A tryptophan flanked by isoleucine and glutamine marks a strand of citrate lyase holo-[acyl-carrier protein] synthase from Ligilactobacillus. That strand and a nearby helix formed the site for a 121-residue nanobody. Nothing was measured in the lab: the structures and the effects on binding are all computer predictions.

Target sequence: MVSRLFATGQPQTIQDVLANKDRRAARQGELCSRFPEQTIVNLKLNIPGPIKNNPELQEMFNLGSQELLNRLLEGRADTLIWQNTWDEPTGDELFLVLDQDLMKVKQLTTKFEEEFELGRLFDADVLSQQTQDKPVSRSVLGLPSRKCFICSRPAKECARSRRHSVEDLQQAISLAWAQLKADN

Starting nanobody, numbered sequentially rather than by an antibody scheme: QVQLVESGGGLVQAGGSLRLSCAASGFTSNVLSLAWYRQAPGKEREWVAAILEFFNMIRYADSVKGRFTISRDNAKNTVYLQMNSLKPEDTAVYYCNVRFNDEGDFTEDYWGQGTQVTVSA

Modelled complex:
Amino acid sequence: MVSRLFATGQPQTIQDVLANKDRRAARQGELCSRFPEQTIVNLKLNIPGPIKNNPELQEMFNLGSQELLNRLLEGRADTLIWQNTWDEPTGDELFLVLDQDLMKVKQLTTKFEEEFELGRLFDADVLSQQTQDKPVSRSVLGLPSRKCFICSRPAKECARSRRHSVEDLQQAISLAWAQLKADN
Amino acid sequence: QVQLVESGGGLVQAGGSLRLSCAASGFTSNVLSLAWYRQAPGKEREWVAAILEFFNMIRYADSVKGRFTISRDNAKNTVYLQMNSLKPEDTAVYYCNVRFNDEGDFTEDYWGQGTQVTVSA
Repeated sequence: MVSRLFATGQPQTIQDVLANKDRRAARQGELCSRFPEQTIVNLKLNIPGPIKNNPELQEMFNLGSQELLNRLLEGRADTLIWQNTWDEPTGDELFLVLDQDLMKVKQLTTKFEEEFELGRLFDADVLSQQTQDKPVSRSVLGLPSRKCFICSRPAKECARSRRHSVEDLQQAISLAWAQLKADN
Repeated sequence: QVQLVESGGGLVQAGGSLRLSCAASGFTSNVLSLAWYRQAPGKEREWVAAILEFFNMIRYADSVKGRFTISRDNAKNTVYLQMNSLKPEDTAVYYCNVRFNDEGDFTEDYWGQGTQVTVSA
């Protein structure tokens, strides 16, 4: 049985996800144009299956958002220039505009993705006009690709080969979420 | 129109305390942050503390962490800065700041006129 984490919500199709990806790219370009000397961060969940949003996934996203903001703004809260959130059936998203060095921000978001308990479920894209309005890869830091949530393989390779079923991935995420909530 | 009026400054001996207030009026939606800054003679204005509207997060500059506390009373539209264990290096004009999340070309910052805090040795 799928845990409560993925039990509700409006199922999303591939077309829905692709349309949202186009809207995201357009928004990222708009922000880079409006804030040409600033660093943009776009945070979202990267989770398997058609359920991309519901109240519990929103709670998970908010916890990750708080953790990311804690890391980005410690001692530098004046560097937050602009923010916005999307609440879409394809998932919640956070957009930040920061008066911080792009590479420093990329280091912090990568550490968030690696060190936060659920960090591997998040994509924290970092971009600016200087990166031609495109997110930078962690490879610019000399780091390996992000690892799969279940195993040690690169996440993209694991997903492409369908090494784990959607149900197995959802169960692993649900257990991690339940454990994190029990510990708090 | 947004207006910010600081009060509570004064002369105090080192180790003492002061509480600054910032009465705010004319707010619209889209507040990004409420903050205190300070400017010592001959120095640039520096950030001291902020409340980020997003998640109601509170942050402090390292130089004041553990000694200063920012808070707000939403019913009175007032932001406070409780300053304890004051040091001569805290001597400055303290400014209240509101930053709005503008959907146009700029983030809009509004500033009060400032209140002087002087900490004697």

The binder's CDR2 loop lay along the target's helix around Leu69, while CDR1 and CDR3 met the strand around Trp82. This design served as the current lead until a mutant outperformed it.

Carrying Phe55 to His, Arg59 to Ile and Gly104 to Phe, the binder was predicted to be severely impaired relative to the current lead. Arg59 had hydrogen-bonded to the target's Asn70, which an isoleucine side chain cannot do. The mutant could not be placed reliably, however, so the cause remained open.

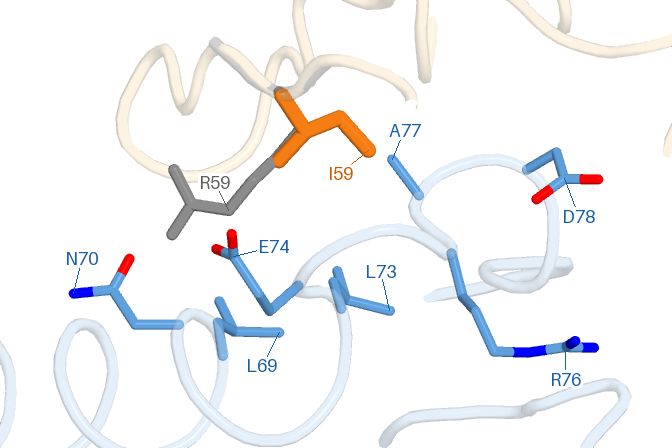
Arg59 to Ile, overlaid on the earlier pose, with the old side chain gray, the new one orange and target residues including Asn70 and Ala77 blue. These views use one predicted model apiece and draw its polar contacts as dashes; some don't hold up in repeat predictions, and the text doesn't count them.

With Leu52 to Tyr and Thr107 to Asn introduced, predicted affinity fell sharply. Leu52 had rested against the target's Leu80, and Thr107 had both touched the target's Ile81 and hydrogen-bonded to its backbone. No dependable complex emerged; the larger replacements may have crowded these spots.

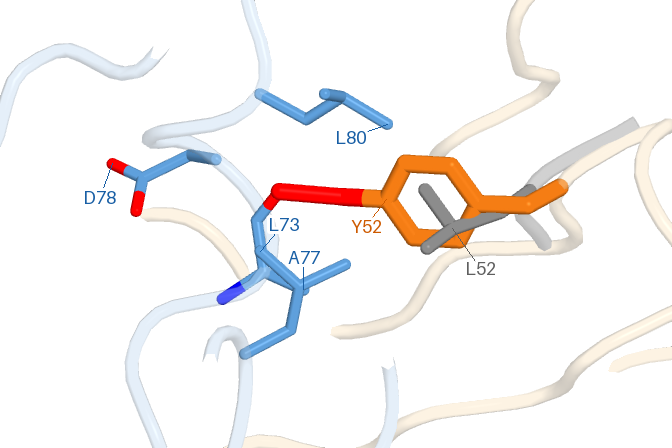
Leu52 to Tyr beside the target's Leu73, Ala77 and Leu80.

The computed verdict on Ala50 to Ile, Arg99 to His and Asp102 to Pro was greatly reduced binding. In CDR3, Arg99 had hydrogen-bonded to the target's backbone at Asp78 and Leu80. Histidine may lack that reach and proline may distort the loop, though the new arrangement was uncertain.

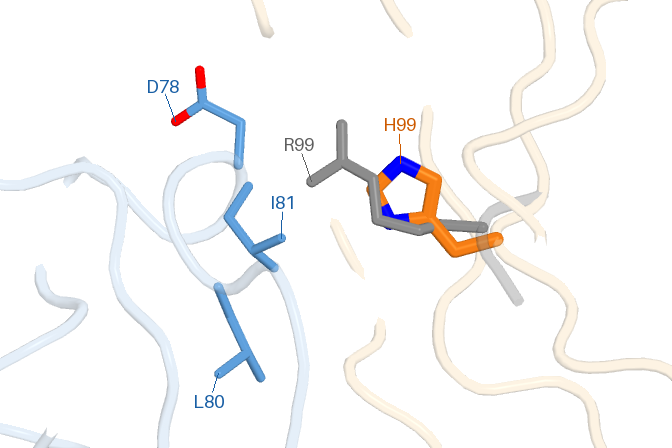
Arg99 to His, overlaid on the earlier pose, near the target's Asp78 and Leu80.

The mutant with Asn101 to Ser and Thr107 to Leu was predicted to bind far more weakly than the current lead. The original residues had hydrogen-bonded to the target's backbone at Gln83 and Ile81, respectively. Serine is shorter and leucine has no hydroxyl, which may explain why no clear binding mode appeared.

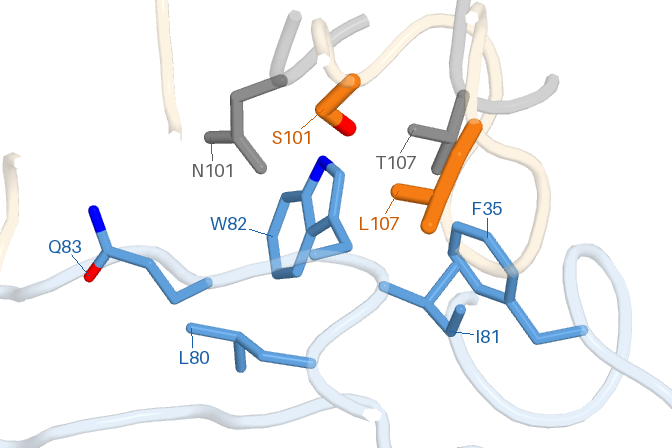
Thr107 to Leu and Asn101 to Ser, overlaid on the earlier pose, along the target's Ile81, Trp82 and Gln83.

Changing Leu32 to Tyr and Glu103 to Val was expected to leave the nanobody much less able to bind. Leu32 in CDR1 had nestled against the target's Leu80, Ile81 and Gln83, where a ring might not fit. No trustworthy structure was available to check this.

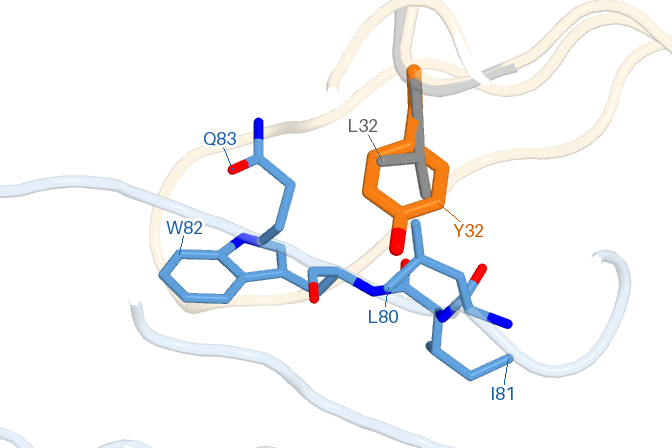
Leu32 to Tyr, overlaid on the earlier pose, by the target's Leu80, Ile81 and Gln83.

What Leu32 to Ile, Leu52 to Met and Asn101 to Asp did to modelled binding was reduce it drastically. Both replacements near the target's Leu80 stayed hydrophobic, but charged aspartate cannot donate a hydrogen bond to the target's Gln83 backbone. With the mutant's position unresolved, that was only one candidate cause.

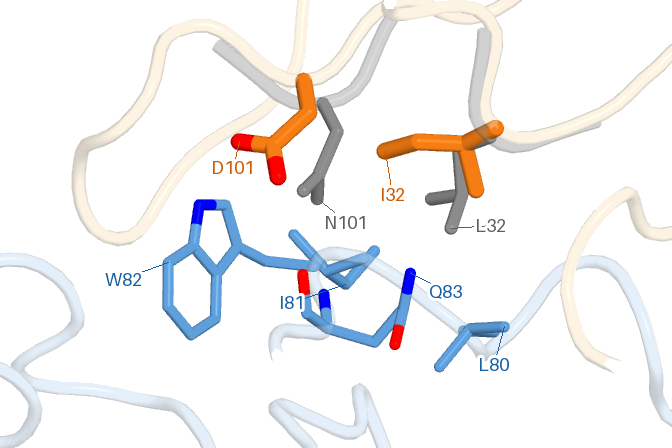
Leu32 to Ile and Asn101 to Asp, overlaid on the earlier pose, facing the target's Leu80 through Gln83.

Carrying Leu32 to Met, Met57 to Leu and Arg99 to Tyr, the binder was predicted to be heavily impaired. Met57 had leaned on the target's Gln66 and Leu69, while the other two lay by its Leu80. Both patches may have suffered, but the new contacts could not be established.

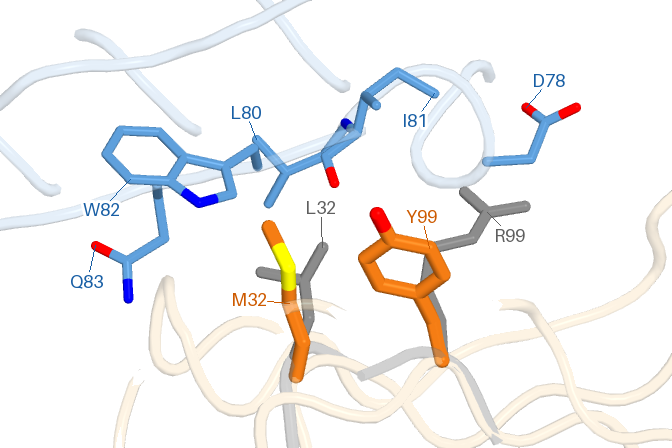
Arg99 to Tyr and Leu32 to Met, overlaid on the earlier pose, near the target's Asp78, Leu80 and Ile81.

With Phe54 to Asn and Asn101 to His introduced, computed affinity dropped steeply. Phe54 had covered the target's Leu69, Gln83, Thr85 and Leu94, between helix and sheet. Polar asparagine probably suits those leucines poorly, although no convincing complex formed to show it.

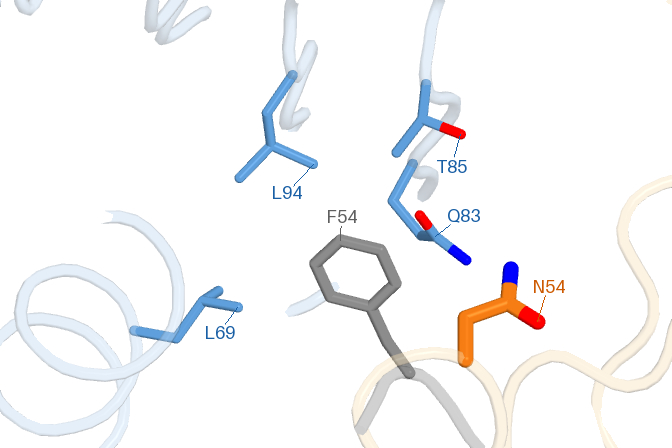
Phe54 to Asn among the target's Leu69, Gln83, Thr85 and Leu94.

The predicted verdict on Leu32 to Met, Phe55 to Gln and Asn101 to Val was much weaker binding. Phe55 had lain along the target's helix from Asn62 to Leu69, and valine cannot reproduce Asn101's side-chain hydrogen bonding. The binder's placement was too doubtful to separate these effects.

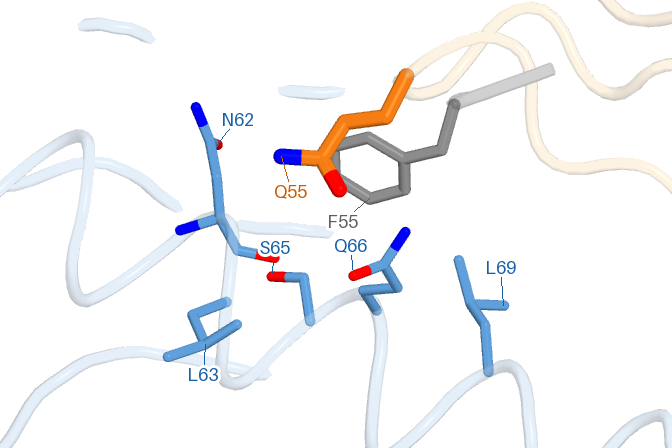
Phe55 to Gln beside the target's Asn62, Ser65, Gln66 and Leu69.

The mutant with Phe54 to His, Arg99 to Val and Asn101 to Leu was modelled as binding far more weakly than the current lead. It put a polar ring where the target offered leucines and removed side chains that had bonded to the target's backbone. Either could explain why it found no reliable position.

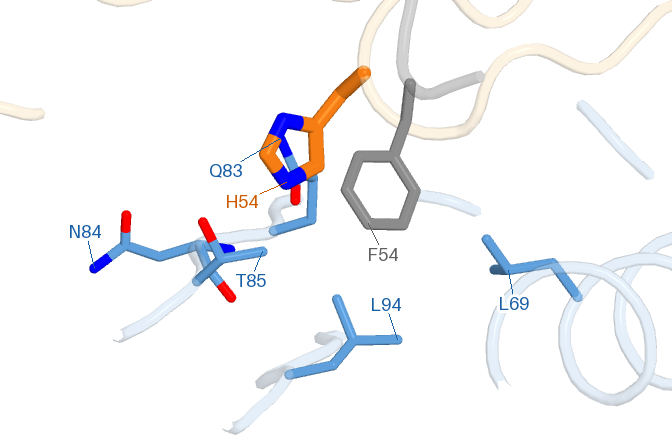
Phe54 to His, overlaid on the earlier pose, near the target's Leu69 and Leu94.

Changing Asp102 to Trp, Glu103 to Ala and Thr107 to Phe was expected to leave the nanobody far less able to bind. The two acidic residues had held the target's Arg34 through their backbones, and Thr107 had held its Ile81. Bulky rings may have disturbed CDR3, though the resulting interface was unclear.

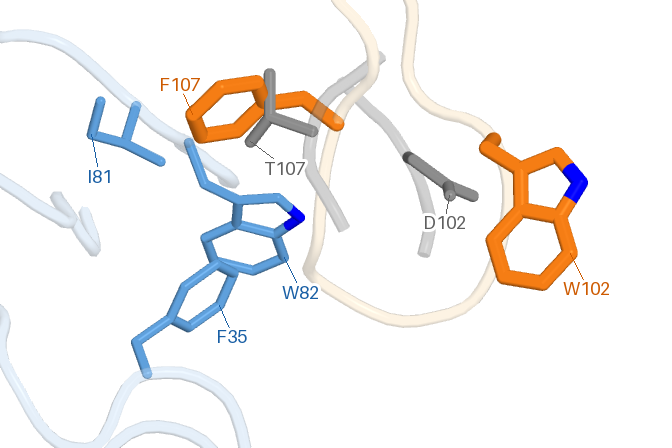
Thr107 to Phe and Asp102 to Trp, overlaid on the earlier pose, by the target's Phe35, Ile81 and Trp82.

What Leu32 to Glu, Phe55 to Tyr and Asn101 to Tyr did to predicted binding was cut it severely. Replacing leucine with a charge beside the target's hydrophobic Leu80 and Ile81 was plausibly costly, but no credible complex was available to apportion blame.

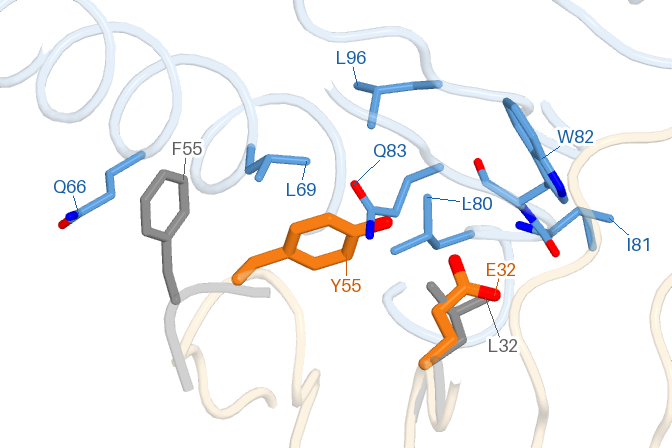
Phe55 to Tyr and Leu32 to Glu, overlaid on the earlier pose, near the target's Gln66, Leu69 and Leu80.

Carrying Phe54 to Leu and Phe55 to His, the binder was predicted to be greatly improved. Leu54 kept the target's Leu69 and Leu94 while releasing its polar Gln83 and Thr85. His55 stayed on the target's helix, giving up Leu69 and adding a hydrogen bond to Ser65. Each may have matched its surroundings better, and both were carried forward in the current lead. His55 had also appeared in the first mutant, so a poor combination need not condemn every change in it.

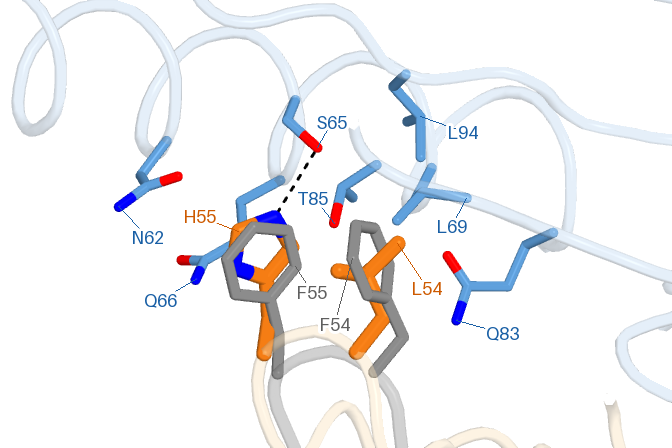
Phe55 to His and Phe54 to Leu with the target's Ser65, Gln66, Leu69 and Leu94.

With Ala50 to Phe, Met57 to Trp and Arg59 to Ile introduced, modelled affinity fell far below the current lead's. Ala50 had only grazed the target's Ala77, while Met57 and Arg59 both met its Asn70. The large rings may have overfilled this space, although the mutant could not be positioned with confidence.

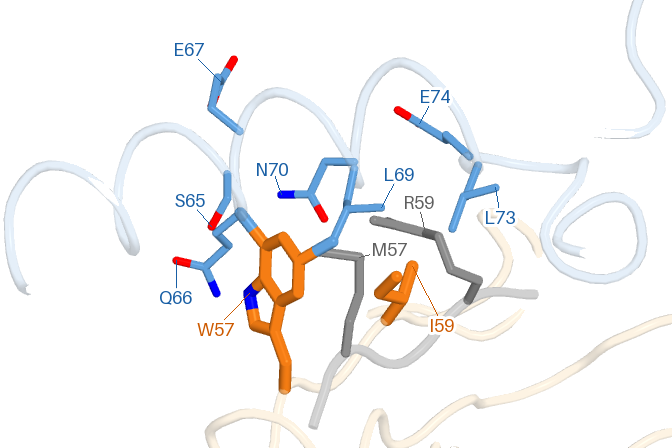
Met57 to Trp and Arg59 to Ile along the target's Gln66, Leu69, Asn70 and Leu73.

The computed verdict on Leu32 to Ile, Leu52 to Ile and Gly104 to Leu was improved binding. Ile52 kept the target's Leu80 and also reached Leu73 and Ala77, whereas Ile32 let go of the target's Ile81 and Leu104 lost glycine's backbone bond to its Arg34. Elsewhere, His55 bonded to the target's Gln66 backbone and Asp105 formed a salt bridge with its Arg27. Fuller hydrophobic packing may have helped outweigh the losses. All three changes entered the current lead.

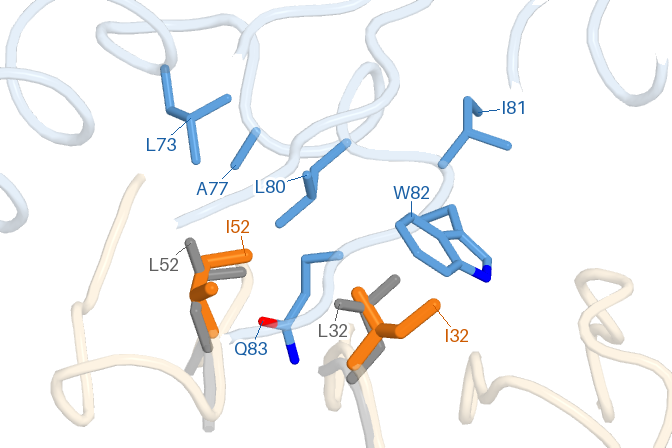
Leu32 to Ile and Leu52 to Ile around the target's Leu73, Ala77 and Leu80.

The mutant with Asn30 to Arg, Ser33 to Met and Phe106 to Arg was predicted to bind more strongly than the current lead, and replaced it. Neither CDR1 position had made lasting contact before. Now Arg30 hydrogen-bonded to the target's Gln83 backbone and lay against its Asn84, while Met33 touched its Asp78. That longer reach may have offset Arg106 merely brushing the target's Arg34, where phenylalanine had packed.

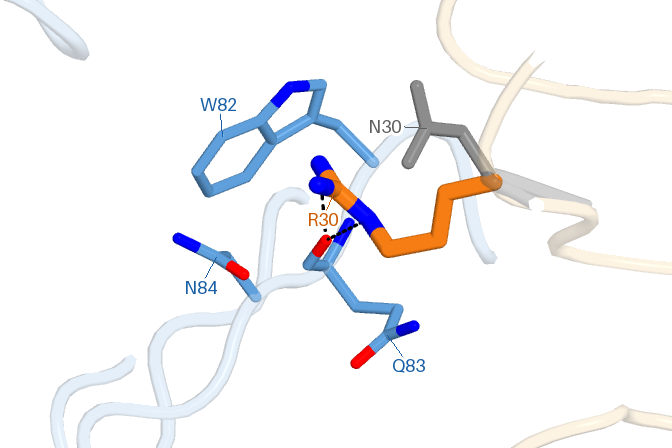
Asn30 to Arg beside the target's Trp82, Gln83 and Asn84.

Changing Val31 to Leu, Ile32 to Thr and His55 to Gln was expected to leave the nanobody much less able to bind. Position 31 still made no persistent contact, and Thr32 still touched the target's Leu80. Gln55 traded hydrogen bonds with the target's Ser65 and Gln66 for one with Gln83, and Asp105 lost its backbone bond to the target's Trp82. Those losses, or added polarity at position 32, may have been responsible.

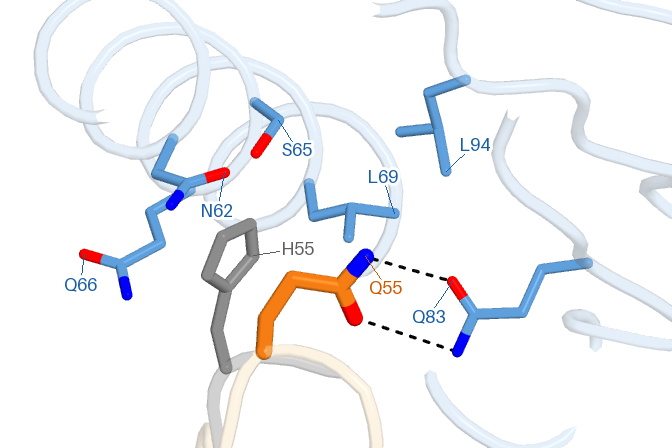
His55 to Gln among the target's Ser65, Gln66, Leu69 and Gln83.

What His55 to Thr, Arg59 to Leu and Asp105 to Tyr did to predicted binding was essentially nothing. Thr55 and Leu59 gave up hydrogen bonds to the helix, though Leu59 packed against the target's Leu73, Glu74 and Ala77. Tyr105 lost aspartate's bonds to the target's Arg34 and Trp82, but hydrogen-bonded to Arg27 and spread over a patch including Leu31, Phe35 and Trp82. Gains and losses may have cancelled, and the current lead stayed.

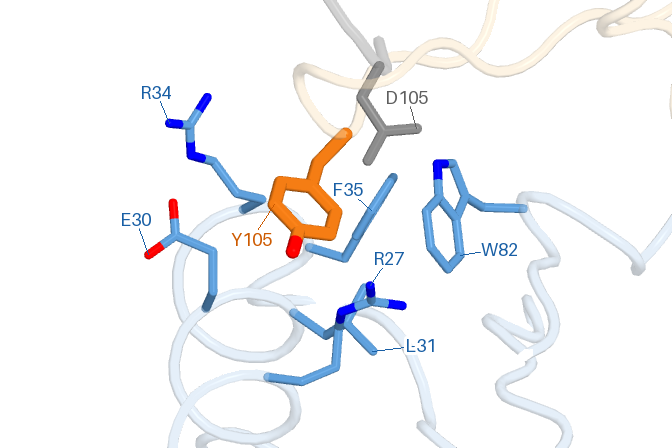
Asp105 to Tyr with the target's Arg27, Leu31, Arg34, Phe35 and Trp82.

The best design overall combined Asn30 to Arg, Leu32 to Ile, Ser33 to Met, Leu52 to Ile, Phe54 to Leu, Phe55 to His, Gly104 to Leu and Phe106 to Arg. Its interface was modelled with confidence, and its predicted binding was far better than at the start.

Final sequence: QVQLVESGGGLVQAGGSLRLSCAASGFTSRVIMLAWYRQAPGKEREWVAAIIELHNMIRYADSVKGRFTISRDNAKNTVYLQMNSLKPEDTAVYYCNVRFNDELDRTEDYWGQGTQVTVSA

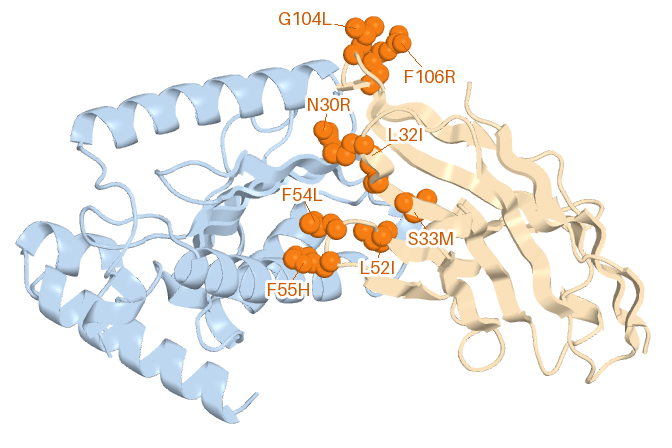
The final complex, with the target pale blue, the binder pale orange and side chains that differ from the start as orange spheres.

For this target, the predictions favored medium-sized aliphatic side chains on its leucines: binder Ile32 and Ile52 around Leu80, and binder Leu54 against Leu69 and Leu94. Along the target's helix they favored His55 hydrogen-bonding to Ser65 and Gln66, Met57 packing alongside, and Arg59 bonding to Asn70, although one mutant replaced both His55 and Arg59 without net cost when it also carried Tyr105.

They also favored hydrogen-bonding side chains, the binder's Arg30, Arg99 and Thr107, along the target's backbone from Asp78 to Gln83, with Asp105 engaging the target's Arg34 and Trp82. Because changes always came in groups, no single one was proven helpful or harmful. Still, the predictions argued against combinations that put aromatic rings at binder positions 32, 50 or 52, placed polar groups at 32 or 54, or replaced Arg99, Asn101 or Thr107.